# Nanobody substitutions against a DUF3240 domain-containing protein

The target is a DUF3240 domain-containing protein from a Rhodocyclaceae bacterium.

Target sequence: MSSTRHNACLKLILPSALEEQVIDHLLRHPEGVGPFLAYRADGHGRPGSIASSGEQVRGRAARVVVEIQLDAGRAPALVAGLKAELPNADIAWWLTPLMDSGDFS

Starting nanobody (residues numbered sequentially along each chain): QVQLQESGGGLVQAGGSLRLSCAASGISSINGALAWYRQTPGKQRERIAIILDDGYTSYVDSVKGRFTISRDDAKNTMYLQMNSLIPEDTAVYYCNLVKALDNKVRDFWGRGTQVTVSS

Predicted structure:
Amino acid sequence: MSSTRHNACLKLILPSALEEQVIDHLLRHPEGVGPFLAYRADGHGRPGSIASSGEQVRGRAARVVVEIQLDAGRAPALVAGLKAELPNADIAWWLTPLMDSGDFS
Amino acid sequence: QVQLQESGGGLVQAGGSLRLSCAASGISSINGALAWYRQTPGKQRERIAIILDDGYTSYVDSVKGRFTISRDDAKNTMYLQMNSLIPEDTAVYYCNLVKALDNKVRDFWGRGTQVTVSS
Repeated sequence: MSSTRHNACLKLILPSALEEQVIDHLLRHPEGVGPFLAYRADGHGRPGSIASSGEQVRGRAARVVVEIQLDAGRAPALVAGLKAELPNADIAWWLTPLMDSGDFS
Repeated sequence: QVQLQESGGGLVQAGGSLRLSCAASGISSINGALAWYRQTPGKQRERIAIILDDGYTSYVDSVKGRFTISRDDAKNTMYLQMNSLIPEDTAVYYCNLVKALDNKVRDFWGRGTQVTVSS
């Protein structure tokens, strides 16, 4: 049960240019990390972030959310590793508990 | 209180080697994401090497093959072995620890050590 059932969801919100690097990091460090998916979103961040996207319409639409099911105890170490690998990256994150998770297989 | 202290910097001739150390105090282990940065005047601090808890290492292209990051958990110390040094390696070198403490991500920095490579 516990080995295949993850109890938390980590969301990473990142510039689309960083999607490949973040996905590669997750694939290299799979321990305690369950399934994840990535999708595009329009982010509304801090004023400095918004101002840095000089290409207004197109630049703002370039955010990616990576949503990861994982063991909650793994999440802080995963974030620490991402920060070390991408130290100046404009990445926000938050962690939420999952009441339940699974698949139909 | 967690403190990081670099040592091993100094003046070295081009082609020479140095080994930097970063000793941690105020914590029981250096488990976490460890990195070396360097900074020259007027430029942004550059992350040049990392080592993660699982042993994964990564280097920027300018130091690959010349620098090796390592850790000694028994001594709570991280190292940077720097070989084949060139004048462009002249910088202040900083150690960095990003660590999960009490389910929070914490970021610790050393004070820096000067490395000067003479031609």

All structures and binding outcomes here come from computed models of the complex, not from measurement.

## 1. Ala100→Val

Q: What does Ala100→Val, in the nanobody's CDR3, do to the starting design?

A: The mutant is predicted to bind more tightly. Alanine reaches only the target's Pro76, while valine also meets Val79 and Trp93. Its extra methyl groups probably cover more of this nonpolar patch between helix and strand. Nearby, the binder's Val105 shifts from target Pro76 toward Lys83. This mutant becomes the working design.

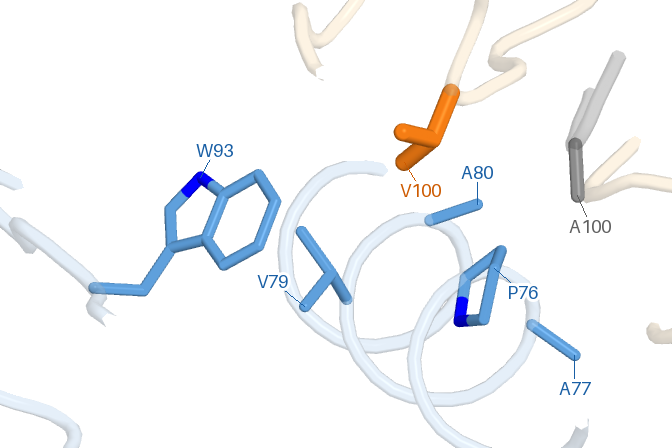
Ala100→Val beside target Pro76, Val79 and Trp93, with the old side chain gray, the new one orange and target residues blue. Only one of the repeated predictions is pictured each time, with dashes for its possible hydrogen bonds; the discussion ignores those that don't recur across predictions.

## 2. Asn31→Asp

Q: What follows when Asn31→Asp puts a negative charge in CDR1?

A: Predicted binding stays about the same. Neither side chain keeps a steady contact with the target, so the charge has no evident partner. The working design retains Asn31.

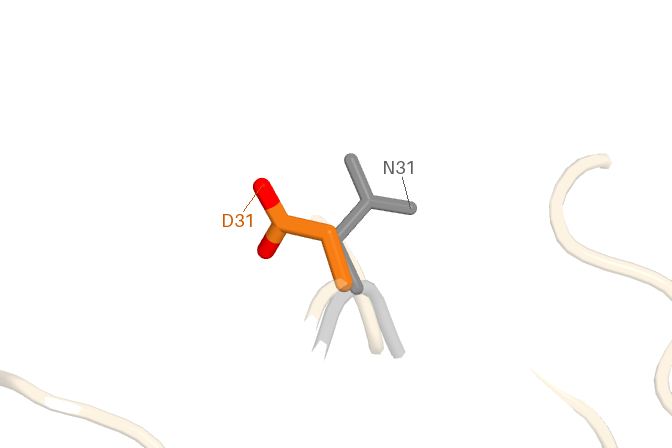
Asn31→Asp, with no target residue close enough to draw.

## 3. Asp54→Gln

Q: How does the longer, neutral side chain of Asp54→Gln fare in CDR2?

A: It is predicted to impair binding severely. Aspartate hydrogen-bonds to His29 in a target loop, whereas glutamine only grazes His29 and Glu31. The binder's Tyr56 also loses contact with target Arg28. A short carboxylate seems to suit the histidine in a way the longer amide cannot match. Asp54 stays.

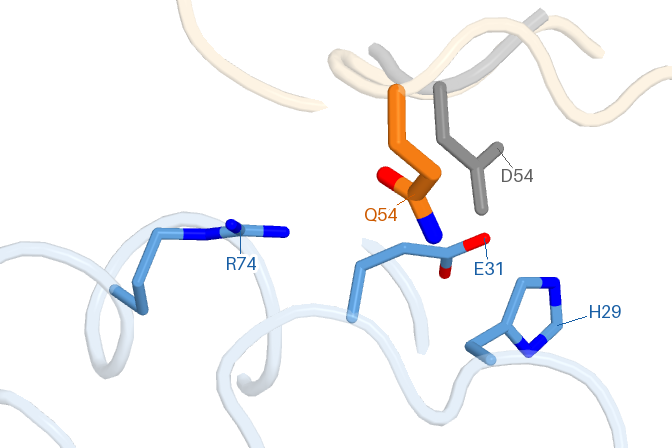
Asp54→Gln near target His29, Glu31 and Arg74.

## 4. Lys99→Leu

Q: What happens when Lys99→Leu trades a CDR3 charge for a hydrophobic group?

A: The predicted binding is essentially unchanged. Both residues merely brush the target's Ala80, so leucine apparently finds little surface to bury. Lys99 is kept.

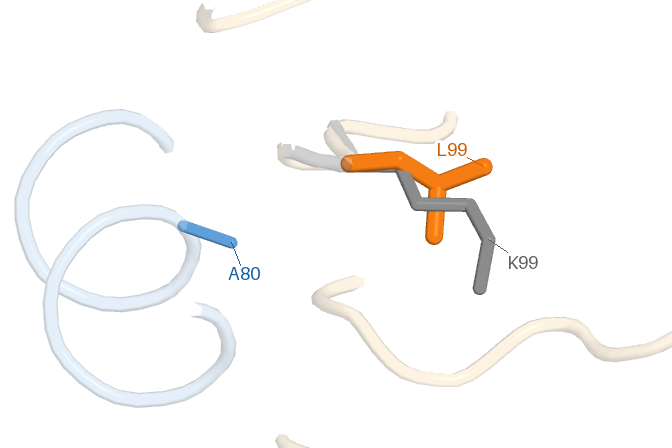
Lys99→Leu near target Ala80.

## 5. Leu52→Phe

Q: What is the effect of an aromatic ring in CDR2, through Leu52→Phe?

A: This substitution is predicted to improve binding. Leucine lies against the target's His29 and Gly81. Phenylalanine keeps both and extends to His25 and Glu85, while the binder's Asp54 settles against His29. Glycine has no side chain, so Gly81 plausibly leaves room on the helix that a broad ring fills well. Phe52 joins Val100 in the working design.

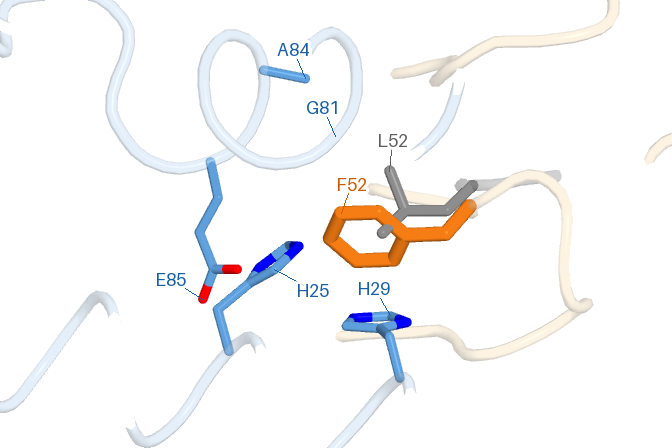
Leu52→Phe among target His25, His29, Gly81 and Glu85.

## 6. Ile50→Leu

Q: Does moving a side-chain branch in CDR2, with Ile50→Leu, make a difference?

A: No real change in binding is predicted. Isoleucine rests on the target's Ala84, and leucine touches both Ala84 and Glu85. Either isomer seems able to cover this part of the helix, and the added contact brings no evident gain. Ile50 remains.

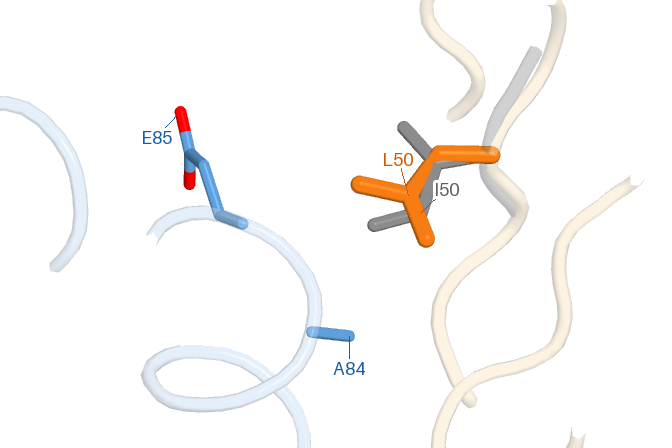
Ile50→Leu beside target Ala84 and Glu85.

## 7. Phe52→Ala

Q: What comes of Phe52→Ala, which leaves only a methyl group at this CDR2 position?

A: The mutant is predicted to bind far more weakly. The ring spans target His25, His29, Gly81 and Glu85, and without it the model cannot place the nanobody reliably, so no new contacts can be described. Bulk here likely anchors the interface. The working design keeps Phe52.

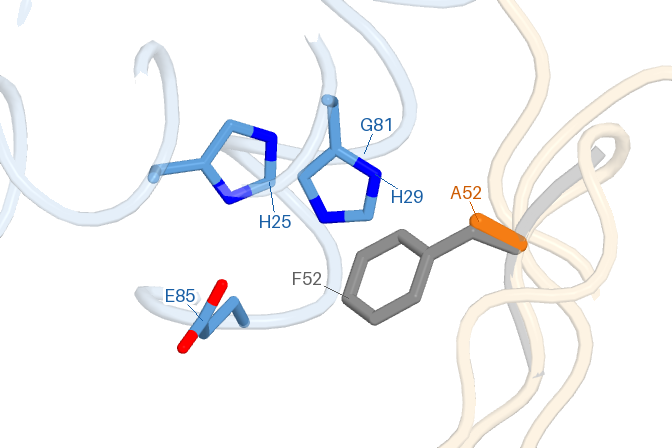
Phe52→Ala, with the mutant laid onto the earlier design's pose near target His25, His29, Gly81 and Glu85.

## 8. Val100→Lys

Q: How does CDR3 respond to the long, charged side chain of Val100→Lys?

A: Much weaker binding is predicted. Valine sits against the target's Pro76 and Val79, but lysine only skims Pro76, and the nanobody adopts a different pose. The nonpolar patch probably offers nothing to repay stripping water from a charge. Val100 is retained.

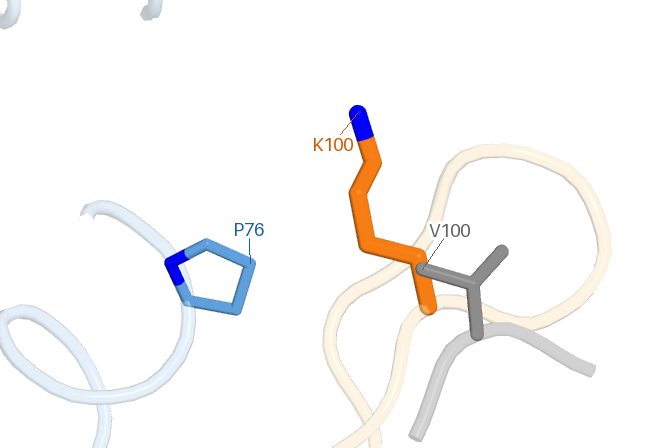
Val100→Lys near target Pro76, with the old binder laid onto the new pose.

## 9. Ile30→Arg

Q: What results when Ile30→Arg swaps a hydrophobic CDR1 residue for a basic one?

A: The nanobody is predicted to bind more tightly. Neither isoleucine nor arginine touches the target consistently, so the contacts do not explain the gain. Arg30 enters the working design alongside Phe52 and Val100.

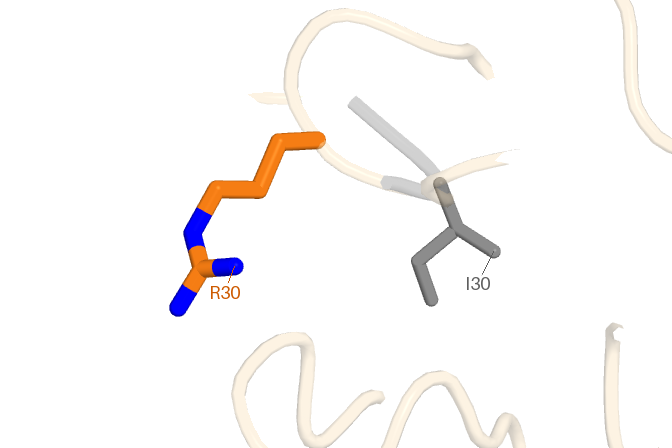
Ile30→Arg, with no target residue within drawing distance.

## 10. Lys104→Arg

Q: Does the kind of positive charge matter in CDR3, as with Lys104→Arg?

A: The two versions are predicted to bind about equally. Arginine can donate more hydrogen bonds than lysine, but neither has a lasting partner on the target here. Lys104 stays.

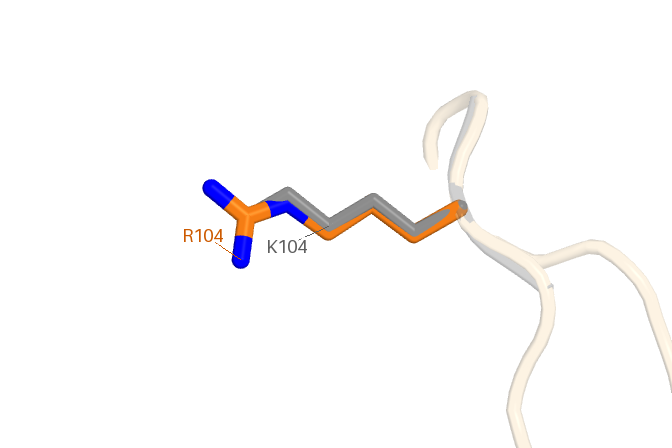
Lys104→Arg, with no target residue near enough to show.

## 11. Phe52→Leu

Q: With Arg30 now present, what does restoring the original CDR2 residue by Phe52→Leu do?

A: The reversal is predicted to impair binding. Leucine holds on to target His29 and Gly81 but gives up His25 and Glu85. The binder's Tyr56 gains a hydrogen bond to target Arg28, and its Ile50 moves from target Ala84 to Glu85, yet these adjustments apparently do not replace the ring's coverage. Phe52 is kept.

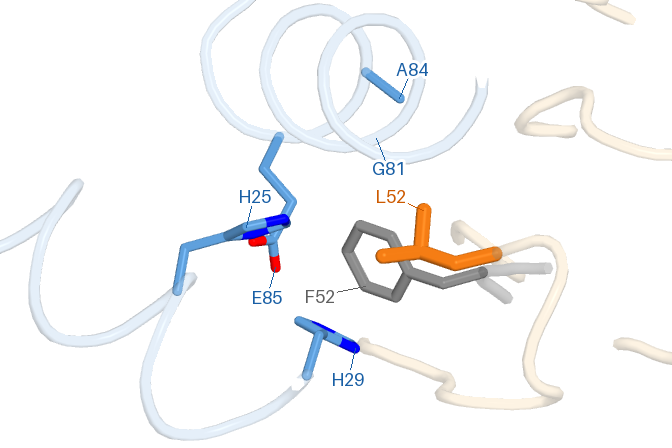
Phe52→Leu among target His25, His29, Gly81 and Glu85.

## 12. Arg106→Gly

Q: What happens when Arg106→Gly removes a whole side chain from CDR3?

A: Binding is predicted to hold level. The position has no stable contact with the target before or after, and any extra flexibility from glycine carries no visible cost. The working design keeps Arg106.

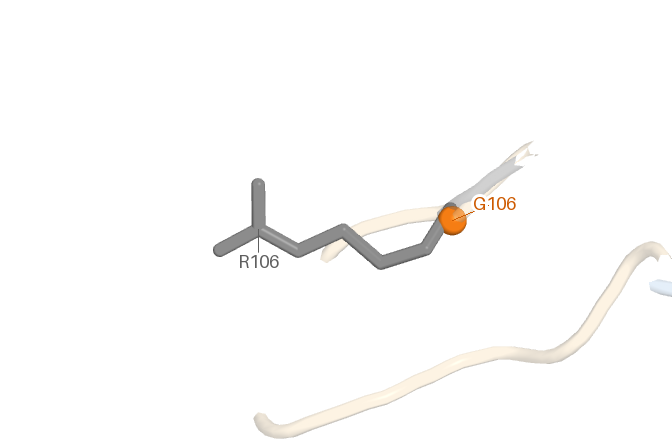
Arg106→Gly, with no target residue close enough to appear.

## 13. Asp54→Ala

Q: How does the small, nonpolar residue of Asp54→Ala fare in CDR2?

A: This mutant is predicted to bind more weakly. Aspartate both touches and hydrogen-bonds to the target's His29, while alanine contacts Glu31 instead. The binder's Tyr56 again loses target Arg28. Glutamine and alanine differ in size and polarity, yet both forfeit the His29 bond, which suggests that this bond helps hold CDR2 in place. Asp54 remains.

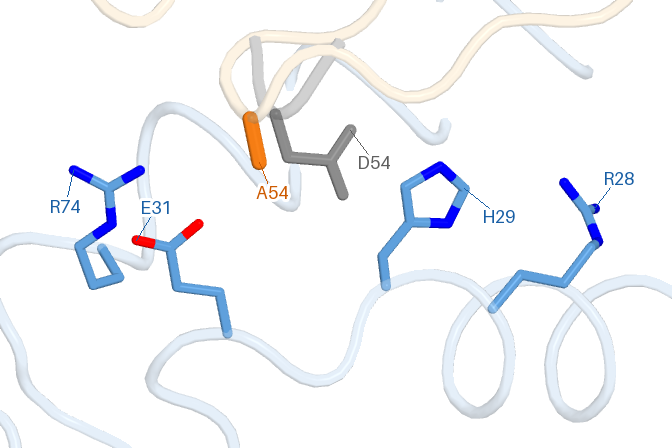
Asp54→Ala near target Arg28, His29, Glu31 and Arg74.

## 14. Ser29→Phe

Q: What does a large ring in CDR1, from Ser29→Phe, do to binding?

A: It leaves predicted binding much as it was. Like serine, phenylalanine forms no persistent contact with the target, and a ring presumably adds little without a surface to lie on. Ser29 is retained.

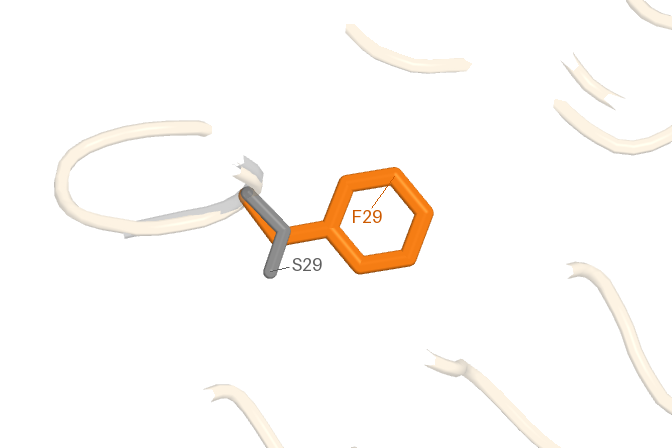
Ser29→Phe, with no target residue in range to draw.

## 15. Val98→Thr

Q: What follows when Val98→Thr replaces a methyl with a hydroxyl in CDR3?

A: Predicted binding hardly moves. Threonine has nearly valine's shape and meets the same helical target residues, Ala80, Lys83 and Ala84. A salt bridge appears between binder Asp107 and target Lys83, without a net benefit. Shape may matter more here than strict hydrophobicity. Val98 stays.

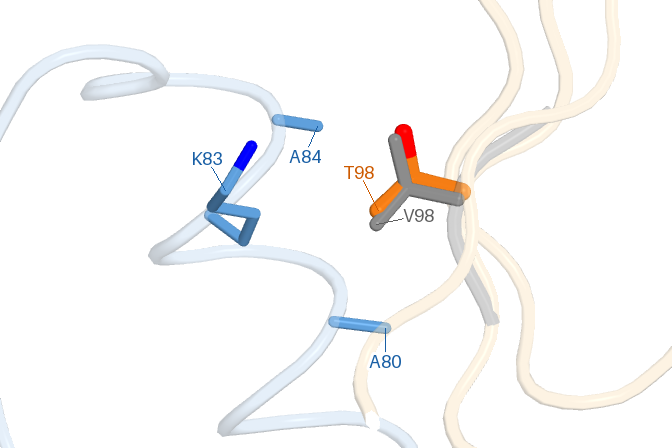
Val98→Thr against target Ala80, Lys83 and Ala84.

## 16. Phe52→Tyr

Q: What does the added hydroxyl of Phe52→Tyr do in CDR2?

A: The mutant is predicted to bind about as tightly as the working design. Tyrosine preserves the ring's contacts with target His25, His29, Gly81 and Glu85, and adds a hydrogen bond to Glu85. That bond may simply replace bonds to water, leaving the ring as the main contributor. Phe52 is kept.

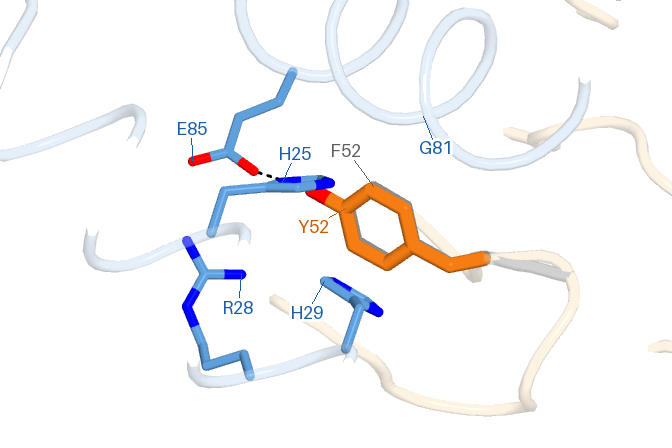
Phe52→Tyr among target His25, Arg28, His29, Gly81 and Glu85.

## 17. Tyr56→Asn

Q: What is the effect of exchanging a CDR2 ring for a small amide, with Tyr56→Asn?

A: The exchange is predicted to be roughly neutral for binding. Tyrosine leans on the target's Arg28 and His29. Asparagine still touches His29 and hydrogen-bonds to the backbone of Arg28, while the binder's Ile50 picks up target Glu85. These new contacts may offset the lost ring. Tyr56 remains.

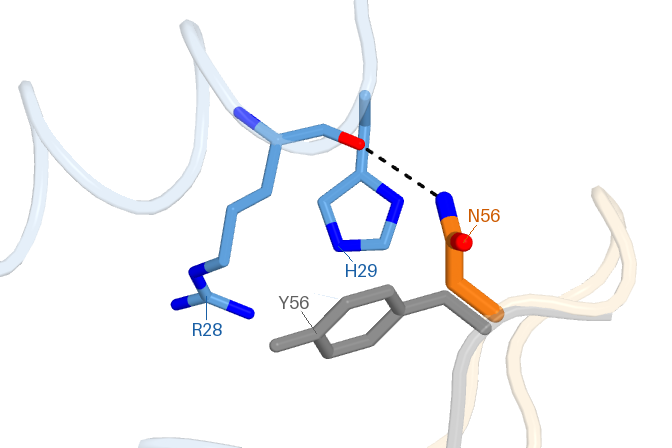
Tyr56→Asn beside target Arg28 and His29.

## 18. Asn103→Lys

Q: How does a further positive charge in CDR3, from Asn103→Lys, affect binding?

A: The prediction shows no appreciable change. Either side chain makes only glancing contact with the target's Trp93, so lysine seems to gain little from the aromatic ring. Asn103 is retained.

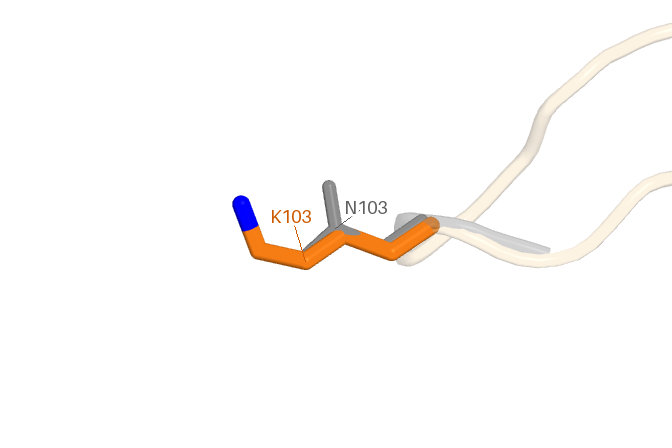
Asn103→Lys, with no target residue close enough to be drawn.

## 19. Asn31→Gly

Q: What comes of deleting a CDR1 side chain through Asn31→Gly?

A: Binding is predicted to stay about the same. In this working design, asparagine lightly brushes target Pro76, Ala77 and Ala80, and glycine still brushes the two alanines. As with the earlier aspartate, the side chain here appears to matter little. Asn31 stays.

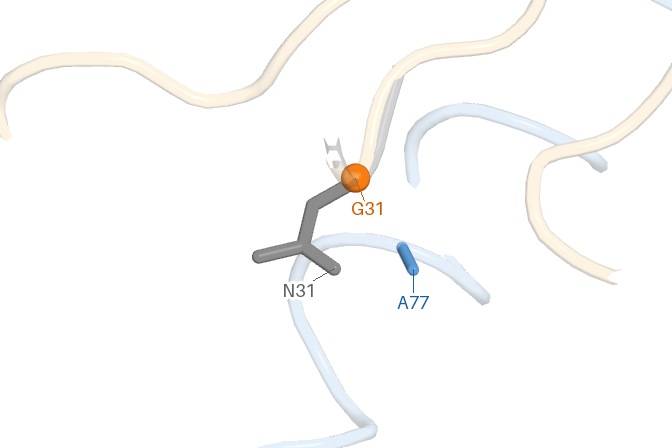
Asn31→Gly near target Ala77.

## What this target wants from a binder

The best design overall carries Ile30→Arg, Leu52→Phe and Ala100→Val. It is predicted to bind far more tightly than the starting nanobody, and its interface is modelled with confidence.

Final sequence: QVQLQESGGGLVQAGGSLRLSCAASGISSRNGALAWYRQTPGKQRERIAIIFDDGYTSYVDSVKGRFTISRDDAKNTMYLQMNSLIPEDTAVYYCNLVKVLDNKVRDFWGRGTQVTVSS

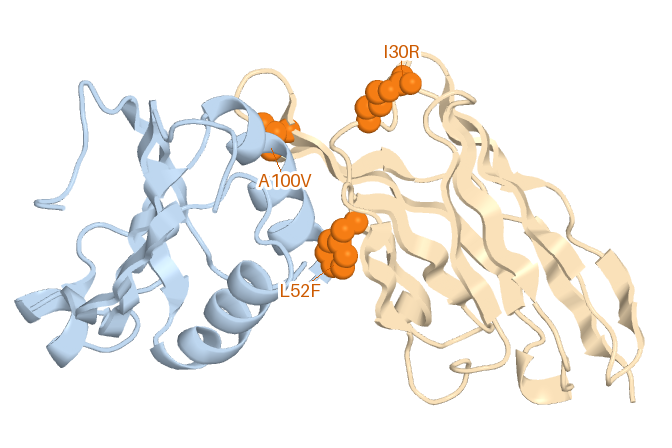
The final complex, with the target pale blue, the binder pale orange and the side chains that differ from the start as orange spheres.

The predictions favor a binder that covers a largely helical face of the target with well-fitted side chains. Binder position 52 does best with an aromatic ring, phenylalanine or tyrosine, spanning target His25, His29, Gly81 and Glu85. Position 100 favors a compact hydrophobic residue, valine among those tried, against target Pro76, Val79 and Trp93. Position 54 favors aspartate, hydrogen-bonded to target His29. Arginine is preferred to isoleucine at position 30, for reasons the contacts do not reveal.

The supporting positions allow more choice. Binder position 50 accepts isoleucine or leucine over target Ala84, position 98 accepts valine or threonine along the same helix, and position 56 accepts tyrosine or asparagine beside target Arg28 and His29. In the final model, the binder's framework Arg47 also hydrogen-bonds to the backbone of target Ala84 and Glu85, its Asp53 forms a salt bridge with target Arg74, and its Val105 rests against target Lys83. None of these binder residues is substituted, so their importance is untested.

The predictions argue against shrinking the ring at binder position 52, placing lysine at 100, or giving up the His29 hydrogen bond made by Asp54. They also give little reason to expect a gain from an extra hydrogen bond or salt bridge alone, or from the substitutions tried at the binder's peripheral positions 29, 31, 99, 103, 104 and 106.